# Changing an antibody Fv against a YlxR family protein

The target was a YlxR family protein from Ornithinimicrobium.

Target sequence: MLLRVVARRDEATGRWILRPDERRRGAGRGAYVHPDPQCLQTAIARRAFGRALRLPAGSQTDASAVQERLEQQQE

Starting heavy and light chains, each numbered sequentially: VH: EVQLVQSGAEVKKPGESLKISCKASGYKSKFYFIGWVRQMPGKGLEWMGIIDFYKSNTRYSPSFQGQVTISADKSISTAYLQWSSLKASDTAMYYCARGSLVILAFDYWGQGTLVTVSS VL: DIQMTQSPSSLSASVGDRVTITCQASQDVFTFLNWYQQKPGKAPKLLIYDANILHTGVPSRFSGSGSGTDFTLTISSLQPEDIATYYCQQSNIDYPSTFGQGTKVEIK

Here is the predicted structure of the unmutated complex.
């Protein structure tokens, strides 16, 4: 099952904060990733979140909350 | 808090084997990497390779591929760096460091293990 | 392989000076560029990751900029405790990671 991820711009830093959207109720465009460590890392390395969310060119993302969500799946 | 504690200094002769360790504590997730970094006396930092703690996949710098073995025992949160036959040119400080899935940087470092190889 | 070249190899500056260290990658590393500080006799410490994000606890006088192949670490007002060697590192996981050769910063 794919995890929906949404973004909000942090006005202080200009970064886009990525958050898991478990209930798929978050407004705006979503990106979808398998909730798997390797899939998350590949998405970051390929800069896939910026493309899927159609963020401005050169945008930086912060996926820390998505990693934390994946860690909550482990014992 | 995350801590990386490395095994103690080693004094060895050329041709001997060696396995040094890096124990991670204070972190419950297995979604991290331990990397090894060499620093020869008076020289800069050299990335040797990493091992992940979820599938135990390794990646090596080409300069170290076949020269060392990186391994892990996930049950005790410990990574290892191993030589089958030490050379005098292996004399250096060896650091382990932690990286995460999303921060592609070494955010925590061990204290270092000094390895001295002399005839 | 991606080679990282730092400039200068060493510098001396006065307390309060603005210090700039550059790092050039042989290939595009996007923003996957980190900066480390290593004080004499100590393990390295992460300062900046993802080109310009300050690591927790790092003083705000440190900043990073750049993307692609050209990156800069800036210390806005050099302090005595900033005597160290500074390293950049590219961390694009499609390639083996590499460090720059280091920049030694001293107080004159």
């Amino acid at each position: 099952m794919l995890l929906r991820v949404v973004a909000r711009r942090d006005e202080a830093t200009g970064r886009w904060i990525l958050r898991p959207d478990e209930r798929r109720r978050g407004a705006g465009r979503g990106a979808y990733v398998h909730p798997d460590p390797q899939c998350l890392q590949t998405a970051i390395a390929r800069r896939a979140f910026g493309r899927a969310l159609r963020l401005p060119a050169g945008s930086q993302t912060d996926a820390s909350a998505v990693q934390e969500r994946l860690e909550q799946q482990q014992e | 808090e995350v801590q990386l504690v490395q095994s103690g200094a080693e004094v060895k002769k050329p041709g001997e084997s060696l396995k040094i360790s890096c124990k991670a504590s204070g972190y419950k997730s297995k979604f991290y990497f331990i990397g090894w970094v060499r620093q020869m006396p008076g020289k800069g930092l050299e990335w040797m390779g990493i091992i992940d703690f979820y599938k135990s996949n390794t990646r090596y710098s080409p300069s170290f591929q076949g020269q060392v073995t990186i391994s892990a025992d996930k049950s005790i949160s410990t990574a290892y760096l191993q030589w089958s036959s030490l050379k005098a040119s292996d004399t250096a400080m060896y650091y382990c460091a932690r990286g995460s899935l999303v921060i592609l940087a070494f955010d925590y470092w061990g204290q270092g293990t000094l390895v001295t190889v002399s005839s | 392989d991606i080679q990282m070249t730092q400039s200068p190899s060493s510098l001396s500056a006065s307390v309060g000076d603005r210090v700039t260290i550059t790092c050039q990658a042989s290939q595009d590393v996007f923003t996957f560029l980190n900066w480390y500080q290593q004080k004499p006799g100590k393990a390295p410490k992460l300062l900046i990751y993802d080109a310009n994000i300050l690591h927790t606890g790092v003083p705000s006088r440190f900043s990073g900029s750049g993307s692609g192949t050209d990156f800069t670490l800036t210390i806005s007002s050099l302090q005595p405790e900033d005597i160290a060697t500074y390293y950049c590192q590219q961390s694009n996981i499609d390639y083996p990671s590499t460090f720059g050769q280091g920049t030694k910063v001293e107080i004159k």

All structures and binding effects here were computed, so they are plausible estimates rather than measurements.

## Step 1

The changes were heavy p.Tyr27Gln / light p.Asn52Trp. Heavy Tyr27 (CDR-H1) had no steady target contact, while light Asn52 (CDR-L2) hydrogen-bonded to target Gln60. The parent sequence remained the far better predicted binder. The variant could not be placed confidently; bulky tryptophan may have fitted poorly at a small polar contact.

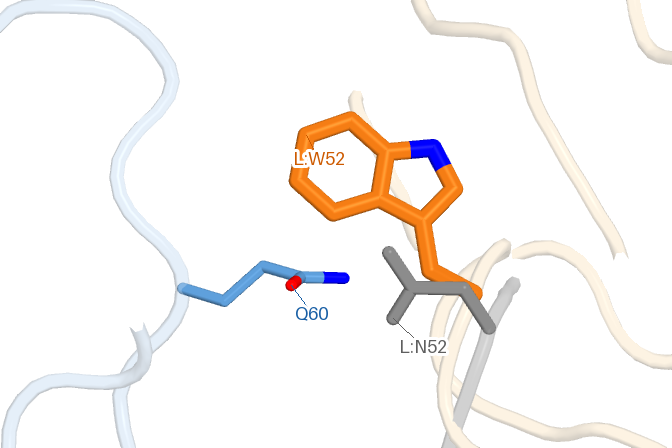
Light p.Asn52Trp near target Gln60, with the old side chain gray, the new one orange and target residues blue. In every panel, a dashed line is a polar contact in that particular model; the text goes by what most predictions agree on, which may be fewer bonds.

## Step 2

In heavy p.Asp52Tyr / p.Ser100Asp, Asp52 (CDR-H2) had lacked steady contact and Ser100 (CDR-H3) had grazed target Gln41 and Gln67. Predicted affinity fell sharply, and the pair was dropped. No reliable pose emerged to explain this, though a new charge at the interface could have been costly to shield from water.

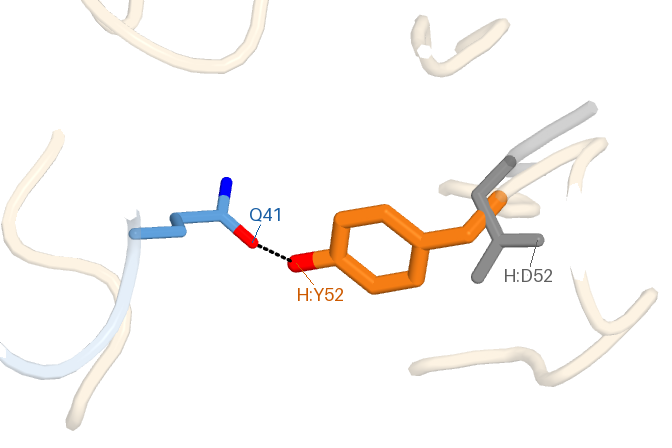
Heavy p.Asp52Tyr near target Gln41.

## Step 3

Heavy p.Phe31Arg / p.Lys55Asn replaced a CDR-H1 ring lying against target Pro37, Leu70, Glu71 and Gln74, and a CDR-H2 lysine hydrogen-bonded to target Gln38. The best guess was that binding weakened greatly, so neither was kept. The binding mode became uncertain, perhaps because arginine made a poor cover for proline and leucine.

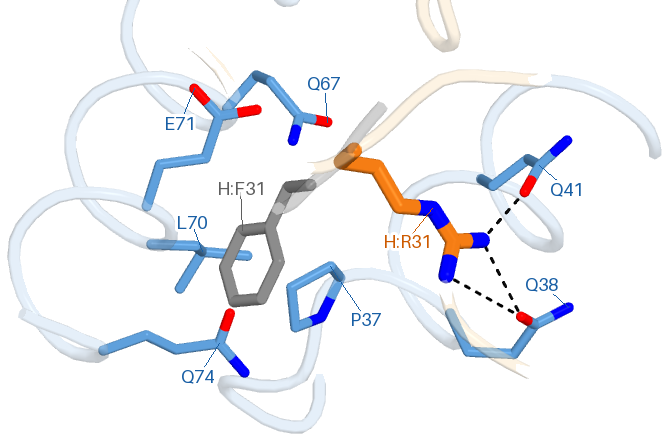
Heavy p.Phe31Arg with target Pro37, Leu70, Glu71 and Gln74.

## Step 4

Heavy p.Phe31Glu / p.Leu101Trp altered the same ring and a CDR-H3 leucine resting on target Pro37 and Gln67. The parent sequence was predicted to bind far better and stayed. Again there was no trustworthy pose. Glutamate may have repelled target Glu71, or tryptophan may have crowded Pro37.

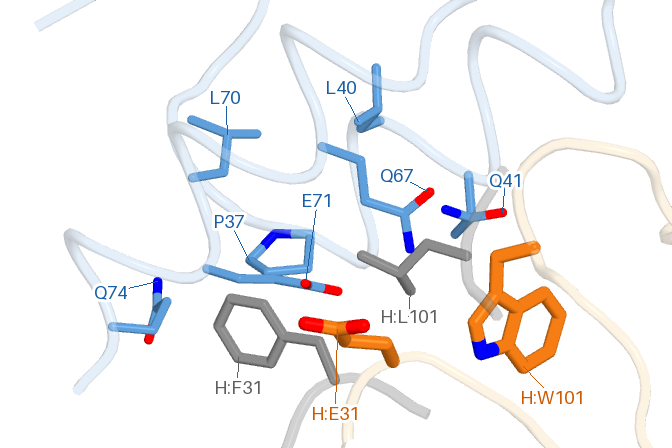
Heavy p.Phe31Glu / p.Leu101Trp with target Pro37, Gln67, Leu70 and Glu71.

## Step 5

Before heavy p.Phe33Tyr / p.Leu101Ile, Phe33 (CDR-H1) lay against target Gln41, and Leu101 against target Pro37 and Gln67. Predicted affinity rose, and the variant became the parent sequence. Heavy Ile101 kept the leucine's partners and added Gln41, which heavy Tyr33 only brushed. Isoleucine's branching may have suited this helical surface, although the changes were not separated.

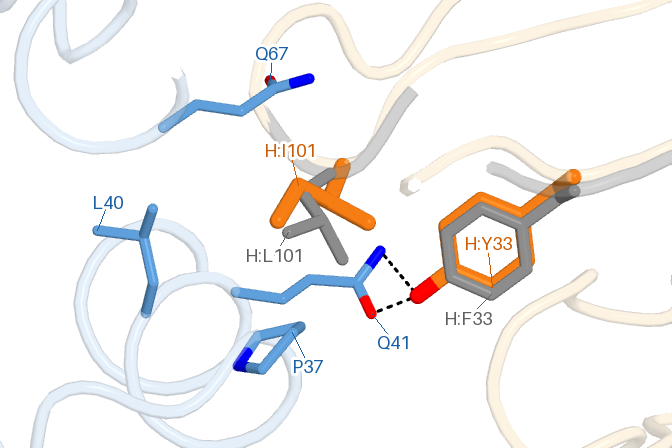
Heavy p.Leu101Ile / p.Phe33Tyr with target Pro37, Leu40, Gln41 and Gln67.

## Step 6

Heavy p.Tyr33Phe / p.Lys55Arg involved a tyrosine skimming target Gln41 and a lysine that now lacked steady contact. Binding was expected to be about unchanged, and the parent sequence was retained. Heavy Phe33 still skimmed Gln41, to which heavy Tyr54 gained a hydrogen bond. Heavy Arg55 formed a salt bridge with target Asp36 and leaned on target Gln38; solvent exposure may have limited that bridge's value.

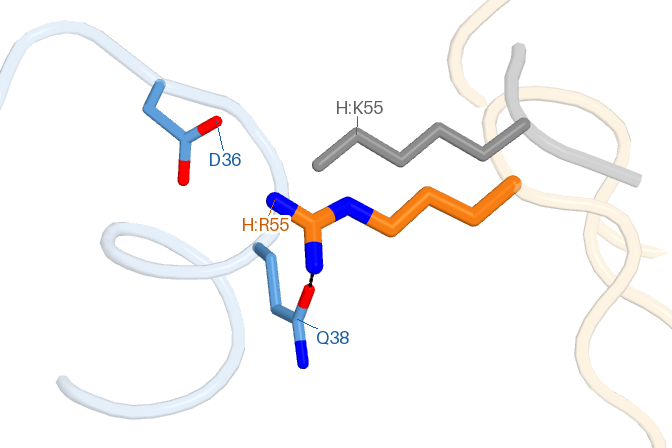
Heavy p.Lys55Arg with target Asp36 and Gln38.

## Step 7

Light p.Ile93Tyr / p.Asp94Leu lay in CDR-L3, where Ile93 touched target Gln41 and Ala45, and Asp94 formed a salt bridge with target Arg46. The variant outperformed the parent sequence in predicted binding and replaced it. Light Tyr93 rested on Gln41, and light Leu94 covered Ala45 and Arg46. Heavy Tyr54 also engaged target Gln38 and Gln41, and light Thr31 reached target Gln60. Nonpolar packing along the helix may have outweighed the lost charge pair.

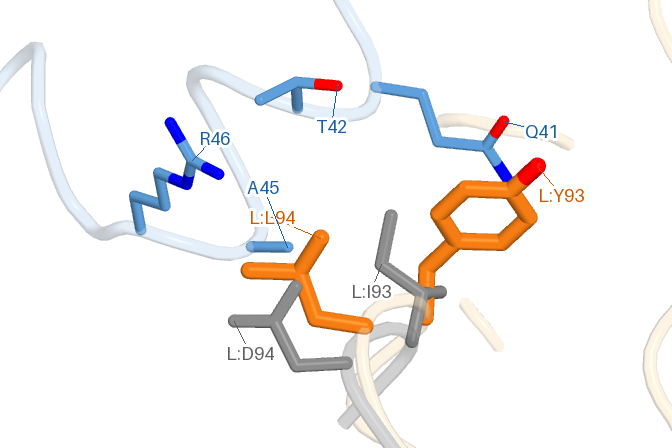
Light p.Ile93Tyr / p.Asp94Leu with target Gln41, Ala45 and Arg46.

## Step 8

The changes were heavy p.Lys28Thr / p.Asp52Phe / p.Phe53Thr / p.Lys55Tyr. Lys28 (CDR-H1) had grazed target Glu71 and Lys55 target Gln38, while Asp52 and Phe53 (CDR-H2) had no steady partners. Computed affinity rose, and all four were carried forward.

Heavy Phe52 settled against target Pro37 and Gln38, and heavy Tyr55 lay on target Asp36 and Gln38, hydrogen-bonding to Asp36. The threonines added no contacts. Heavy Asn57 gained a hydrogen bond to Gln38, and heavy Lys30 and Tyr33 met Glu71 and target Gln41 respectively, while heavy Tyr54 and light Thr31 lost their recent contacts. Aromatic cover at the start of the helix plausibly helped, but no change was isolated.

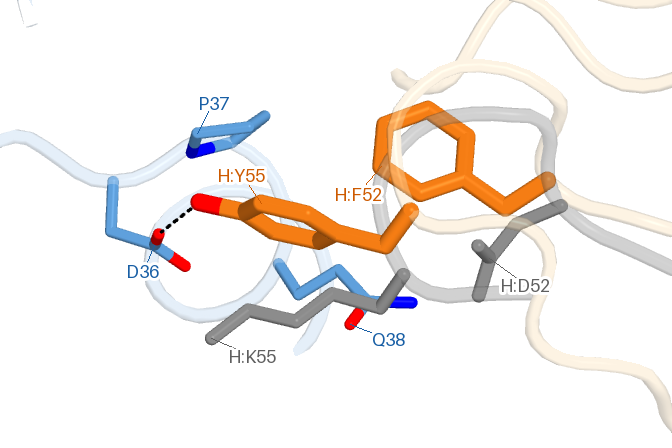
Heavy p.Lys55Tyr / p.Asp52Phe with target Asp36, Pro37 and Gln38.

## Step 9

Light p.Thr31Leu / p.Tyr93Met exchanged a CDR-L1 threonine just reaching target Gln60 and the tyrosine on target Gln41. Binding was estimated to weaken greatly, and both were discarded. With the pose uncertain, the cause was unclear; flexible methionine may have been a poor substitute for a flat ring.

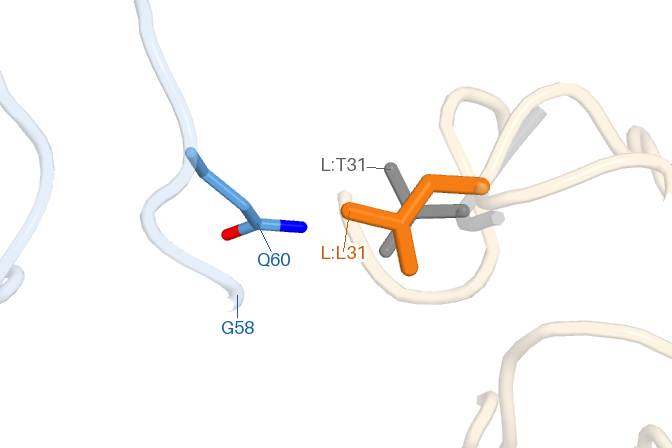
Light p.Thr31Leu with target Gly58 and Gln60.

## Step 10

Before heavy p.Thr28Val / p.Tyr55Arg, Thr28 brushed target Glu71, and Tyr55 covered target Asp36 and Gln38, hydrogen-bonding to the former. The parent sequence stayed, being much the stronger predicted binder. Heavy Val28 had no steady contact. Heavy Arg55 bridged to Asp36 and still touched Gln38, but heavy Asn57 lost Gln38 and heavy Tyr33 lost target Gln41. As in step 6, the salt bridge brought no net gain, and the ring may have supported its neighbors better.

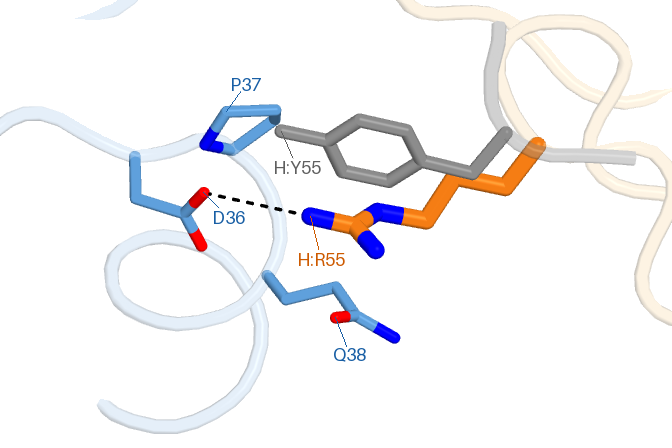
Heavy p.Tyr55Arg with target Asp36, Pro37 and Gln38.

## Step 11

Heavy p.Phe52Tyr / p.Ile101Leu altered the ring on target Pro37 and Gln38 and the isoleucine on target Pro37, Gln41 and Gln67. Modelled affinity dropped steeply, and the pair was rejected. Heavy Leu101 kept those partners and added a backbone hydrogen bond to Gln41. Heavy Tyr52 left Pro37 and Gln38 to hydrogen-bond with Gln41, which heavy Tyr33 no longer packed against. The hydroxyl may have drawn the ring from a better site, consistent with step 2, though neither step tested it alone.

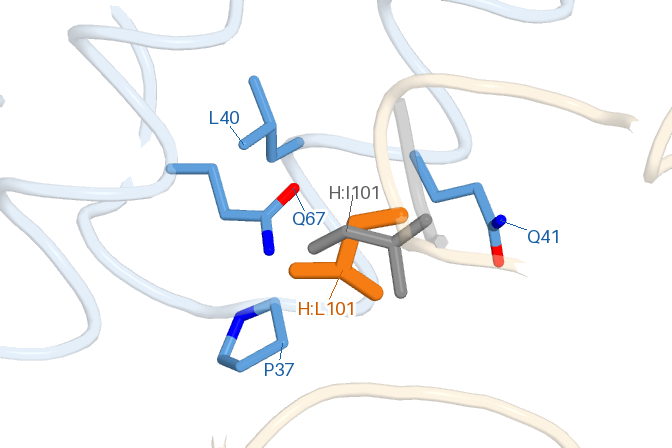
Heavy p.Ile101Leu with target Pro37, Leu40, Gln41 and Gln67.

## Step 12

Heavy p.Tyr33Val / light p.Phe30Leu removed a tyrosine now packed against and hydrogen-bonded to target Gln41, and a CDR-L1 ring on target Arg47. The best guess was that binding stayed about level, so the parent sequence stood. Heavy Val33 had no steady contact, light Leu30 hardly reached Arg47, and heavy Phe52 and Asn57 lost their partners. New backbone hydrogen bonds from heavy Lys30 to target Glu71, and from heavy Phe31 to target Gln67 and Glu71, may have compensated.

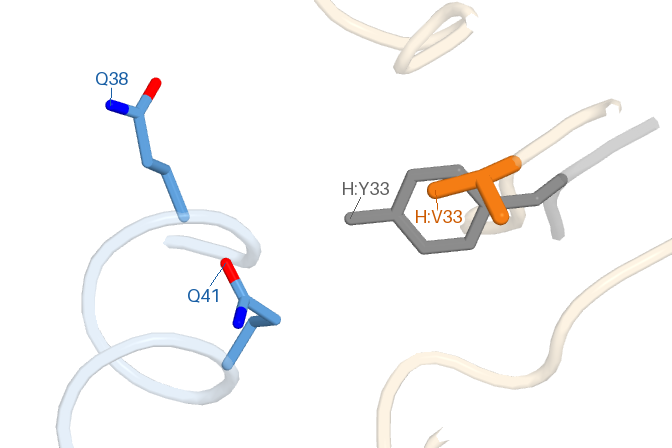
Heavy p.Tyr33Val with target Gln38 and Gln41.

## Step 13

In heavy p.Tyr33Phe / light p.Ile53Lys, the tyrosine had held target Gln41 and the CDR-L2 isoleucine had rested on target Arg15. The parent sequence was predicted to bind far more strongly and was kept. Light Lys53 hydrogen-bonded to the backbone of target Thr61 but brought its positive charge close to Arg15. Heavy Phe33 lost Gln41, heavy Ser29 lost target Gln67, and heavy Phe52 lost target Gln38. Repulsion seemed the likelier cause, since steps 6 and 12 had tolerated removing heavy Tyr33.

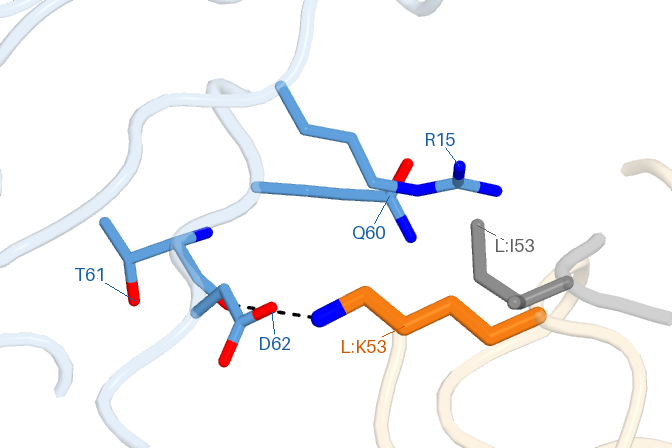
Light p.Ile53Lys with target Arg15, Gln60, Thr61 and Asp62.

## Step 14

The changes were heavy p.Phe31Gly / p.Tyr33Ser / p.Asn57Leu / light p.Tyr93Phe. Heavy Phe31 had covered target Pro37, Leu70 and Glu71, heavy Asn57 (CDR-H2) had hydrogen-bonded to target Gln38, and both tyrosines had touched target Gln41. Predicted affinity fell a long way, and none was adopted.

Heavy Gly31 made only a backbone hydrogen bond to target Gln67, heavy Ser33 lost contact, and heavy Leu57 grazed Gln38. Light Phe93 stayed on Gln41 and added a backbone hydrogen bond. Heavy Lys30 moved onto Pro37 as heavy Phe52 left it, and heavy Ser29 lost its hydrogen bonds. Losing the heavy Phe31 ring probably contributed, in line with steps 3 and 4.

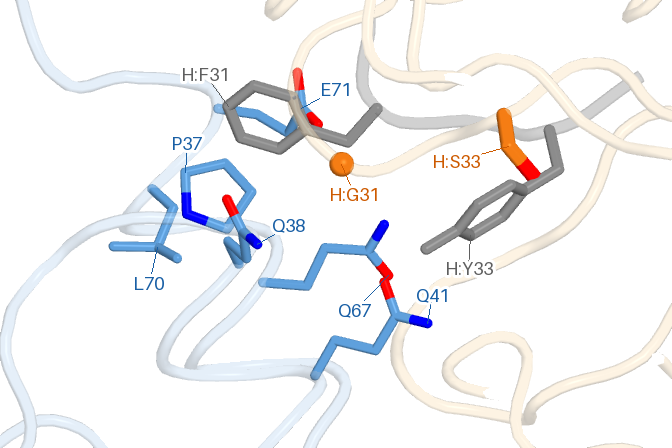
Heavy p.Phe31Gly / p.Tyr33Ser with target Pro37, Gln41, Gln67, Leu70 and Glu71.

## Step 15

The changes were heavy p.Tyr54Trp / light p.Phe32Tyr / p.Tyr93Gln / p.Leu94Ile. Heavy Tyr54 (CDR-H2) lacked steady contact, light Phe32 (CDR-L1) lay on target Ala45 and Arg47, light Tyr93 on target Gln41, and light Leu94 on target Ala45 and Arg46. Binding was expected to weaken, so the set was dropped.

Heavy Trp54 reached target Pro37, while heavy Phe52 left it for Gln41. Light Tyr32 kept its packing and hydrogen-bonded to the backbone of target Ile44. Light Gln93 had no steady partner and light Ile94 only brushed Gln41, so thinner CDR-L3 packing may have outweighed the gains.

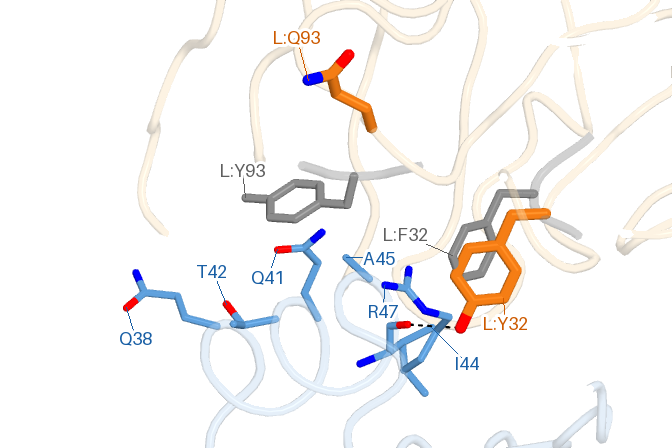
Light p.Phe32Tyr / p.Tyr93Gln with target Gln41, Ile44, Ala45 and Arg47.

## Step 16

Heavy p.Tyr54Gly / light p.Ile53Leu replaced a tyrosine without steady contact and the isoleucine on target Arg15. The parent sequence remained by far the better modelled binder. Light Leu53 still touched Arg15 and heavy Gly54 had no steady partner, so direct contacts did not explain the result. Heavy Ser29, Lys30, Phe31, Tyr33 and Phe52 all shifted contacts, suggesting that glycine might have loosened the heavy-chain loops.

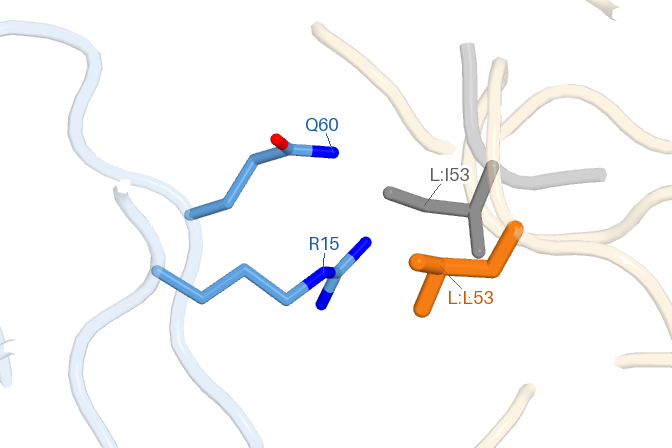
Light p.Ile53Leu with target Arg15 and Gln60.

## Step 17

Before light p.Ile53Val / p.Ser91Asn, Ile53 rested on target Arg15 and Ser91 (CDR-L3) had no steady contact. Predicted affinity rose, and both changes were kept. Light Val53 stayed on Arg15. Light Asn91 made no steady contact, but neighboring Asn92 gained a backbone hydrogen bond to target Gln41. A subtle CDR-L3 adjustment or the smaller valine could have been responsible.

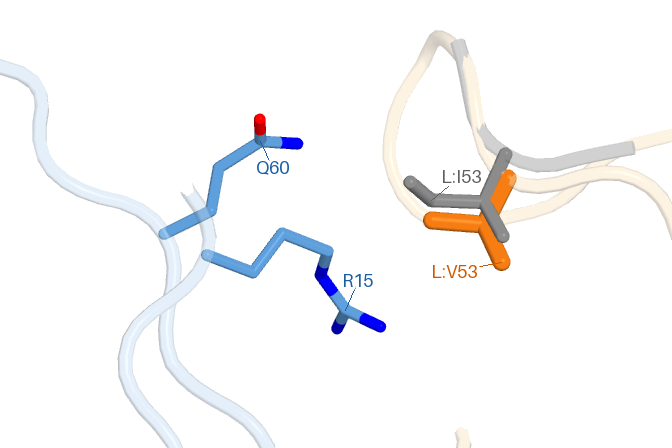
Light p.Ile53Val with target Arg15 and Gln60.

## Final design

The best design combined steps 5, 7, 8 and 17. It had a confidently modelled interface and was predicted to bind far better than the starting sequence.

Final sequences: VH: EVQLVQSGAEVKKPGESLKISCKASGYTSKFYYIGWVRQMPGKGLEWMGIIFTYYSNTRYSPSFQGQVTISADKSISTAYLQWSSLKASDTAMYYCARGSIVILAFDYWGQGTLVTVSS VL: DIQMTQSPSSLSASVGDRVTITCQASQDVFTFLNWYQQKPGKAPKLLIYDANVLHTGVPSRFSGSGSGTDFTLTISSLQPEDIATYYCQQNNYLYPSTFGQGTKVEIK

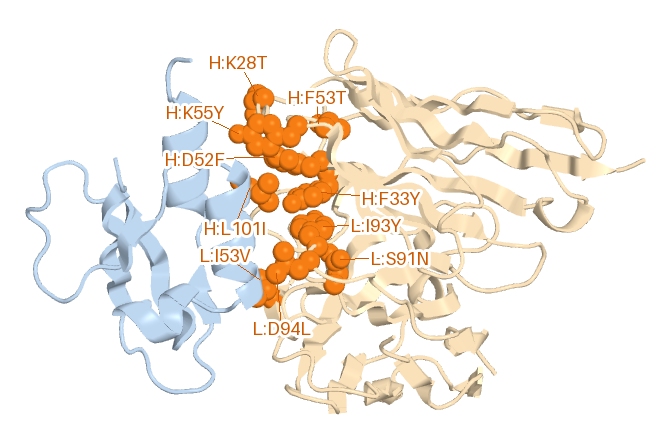
The final complex, with the target pale blue, the binder pale orange and side chains differing from the start as orange spheres.

## What the predictions favored

Because changes always came in groups, these preferences were inferences. The predictions favored nonpolar and aromatic cover over the target's helices. Heavy Phe31 covered target Pro37, Leu70 and Glu71. Heavy Phe52 and Tyr55 enclosed target Asp36 to Gln38, with tyrosine supplying a hydrogen bond. Branched heavy Ile101 lay against target Pro37, Gln41 and Gln67, while heavy Val102 and Leu104, never varied, met target Ile44.

On the light chain, the favored arrangement placed aromatic Tyr93 on target Gln41, Leu94 on target Ala45 and Arg46, and Phe32 on target Ala45 and Arg47. Small, uncharged light Val53 suited target Arg15. Polar residues completed the interface: light Asp50 paired with target Arg15, light Asp50 and Asn52 with target Gln60, heavy Ser29 with target Gln67 and Glu71, heavy Lys30 with target Glu75, and heavy Asn57 with target Gln38. Heavy 33 and light 30 appeared more tolerant.

The predictions argued against charge or glycine at heavy 31, tyrosine at heavy 52, glycine at heavy 54, tryptophan at heavy 101 or light 52, loss of the ring at light 93, and positive charge beside target Arg15. Salt bridges to target Asp36 or Arg46 showed no predicted advantage over close packing.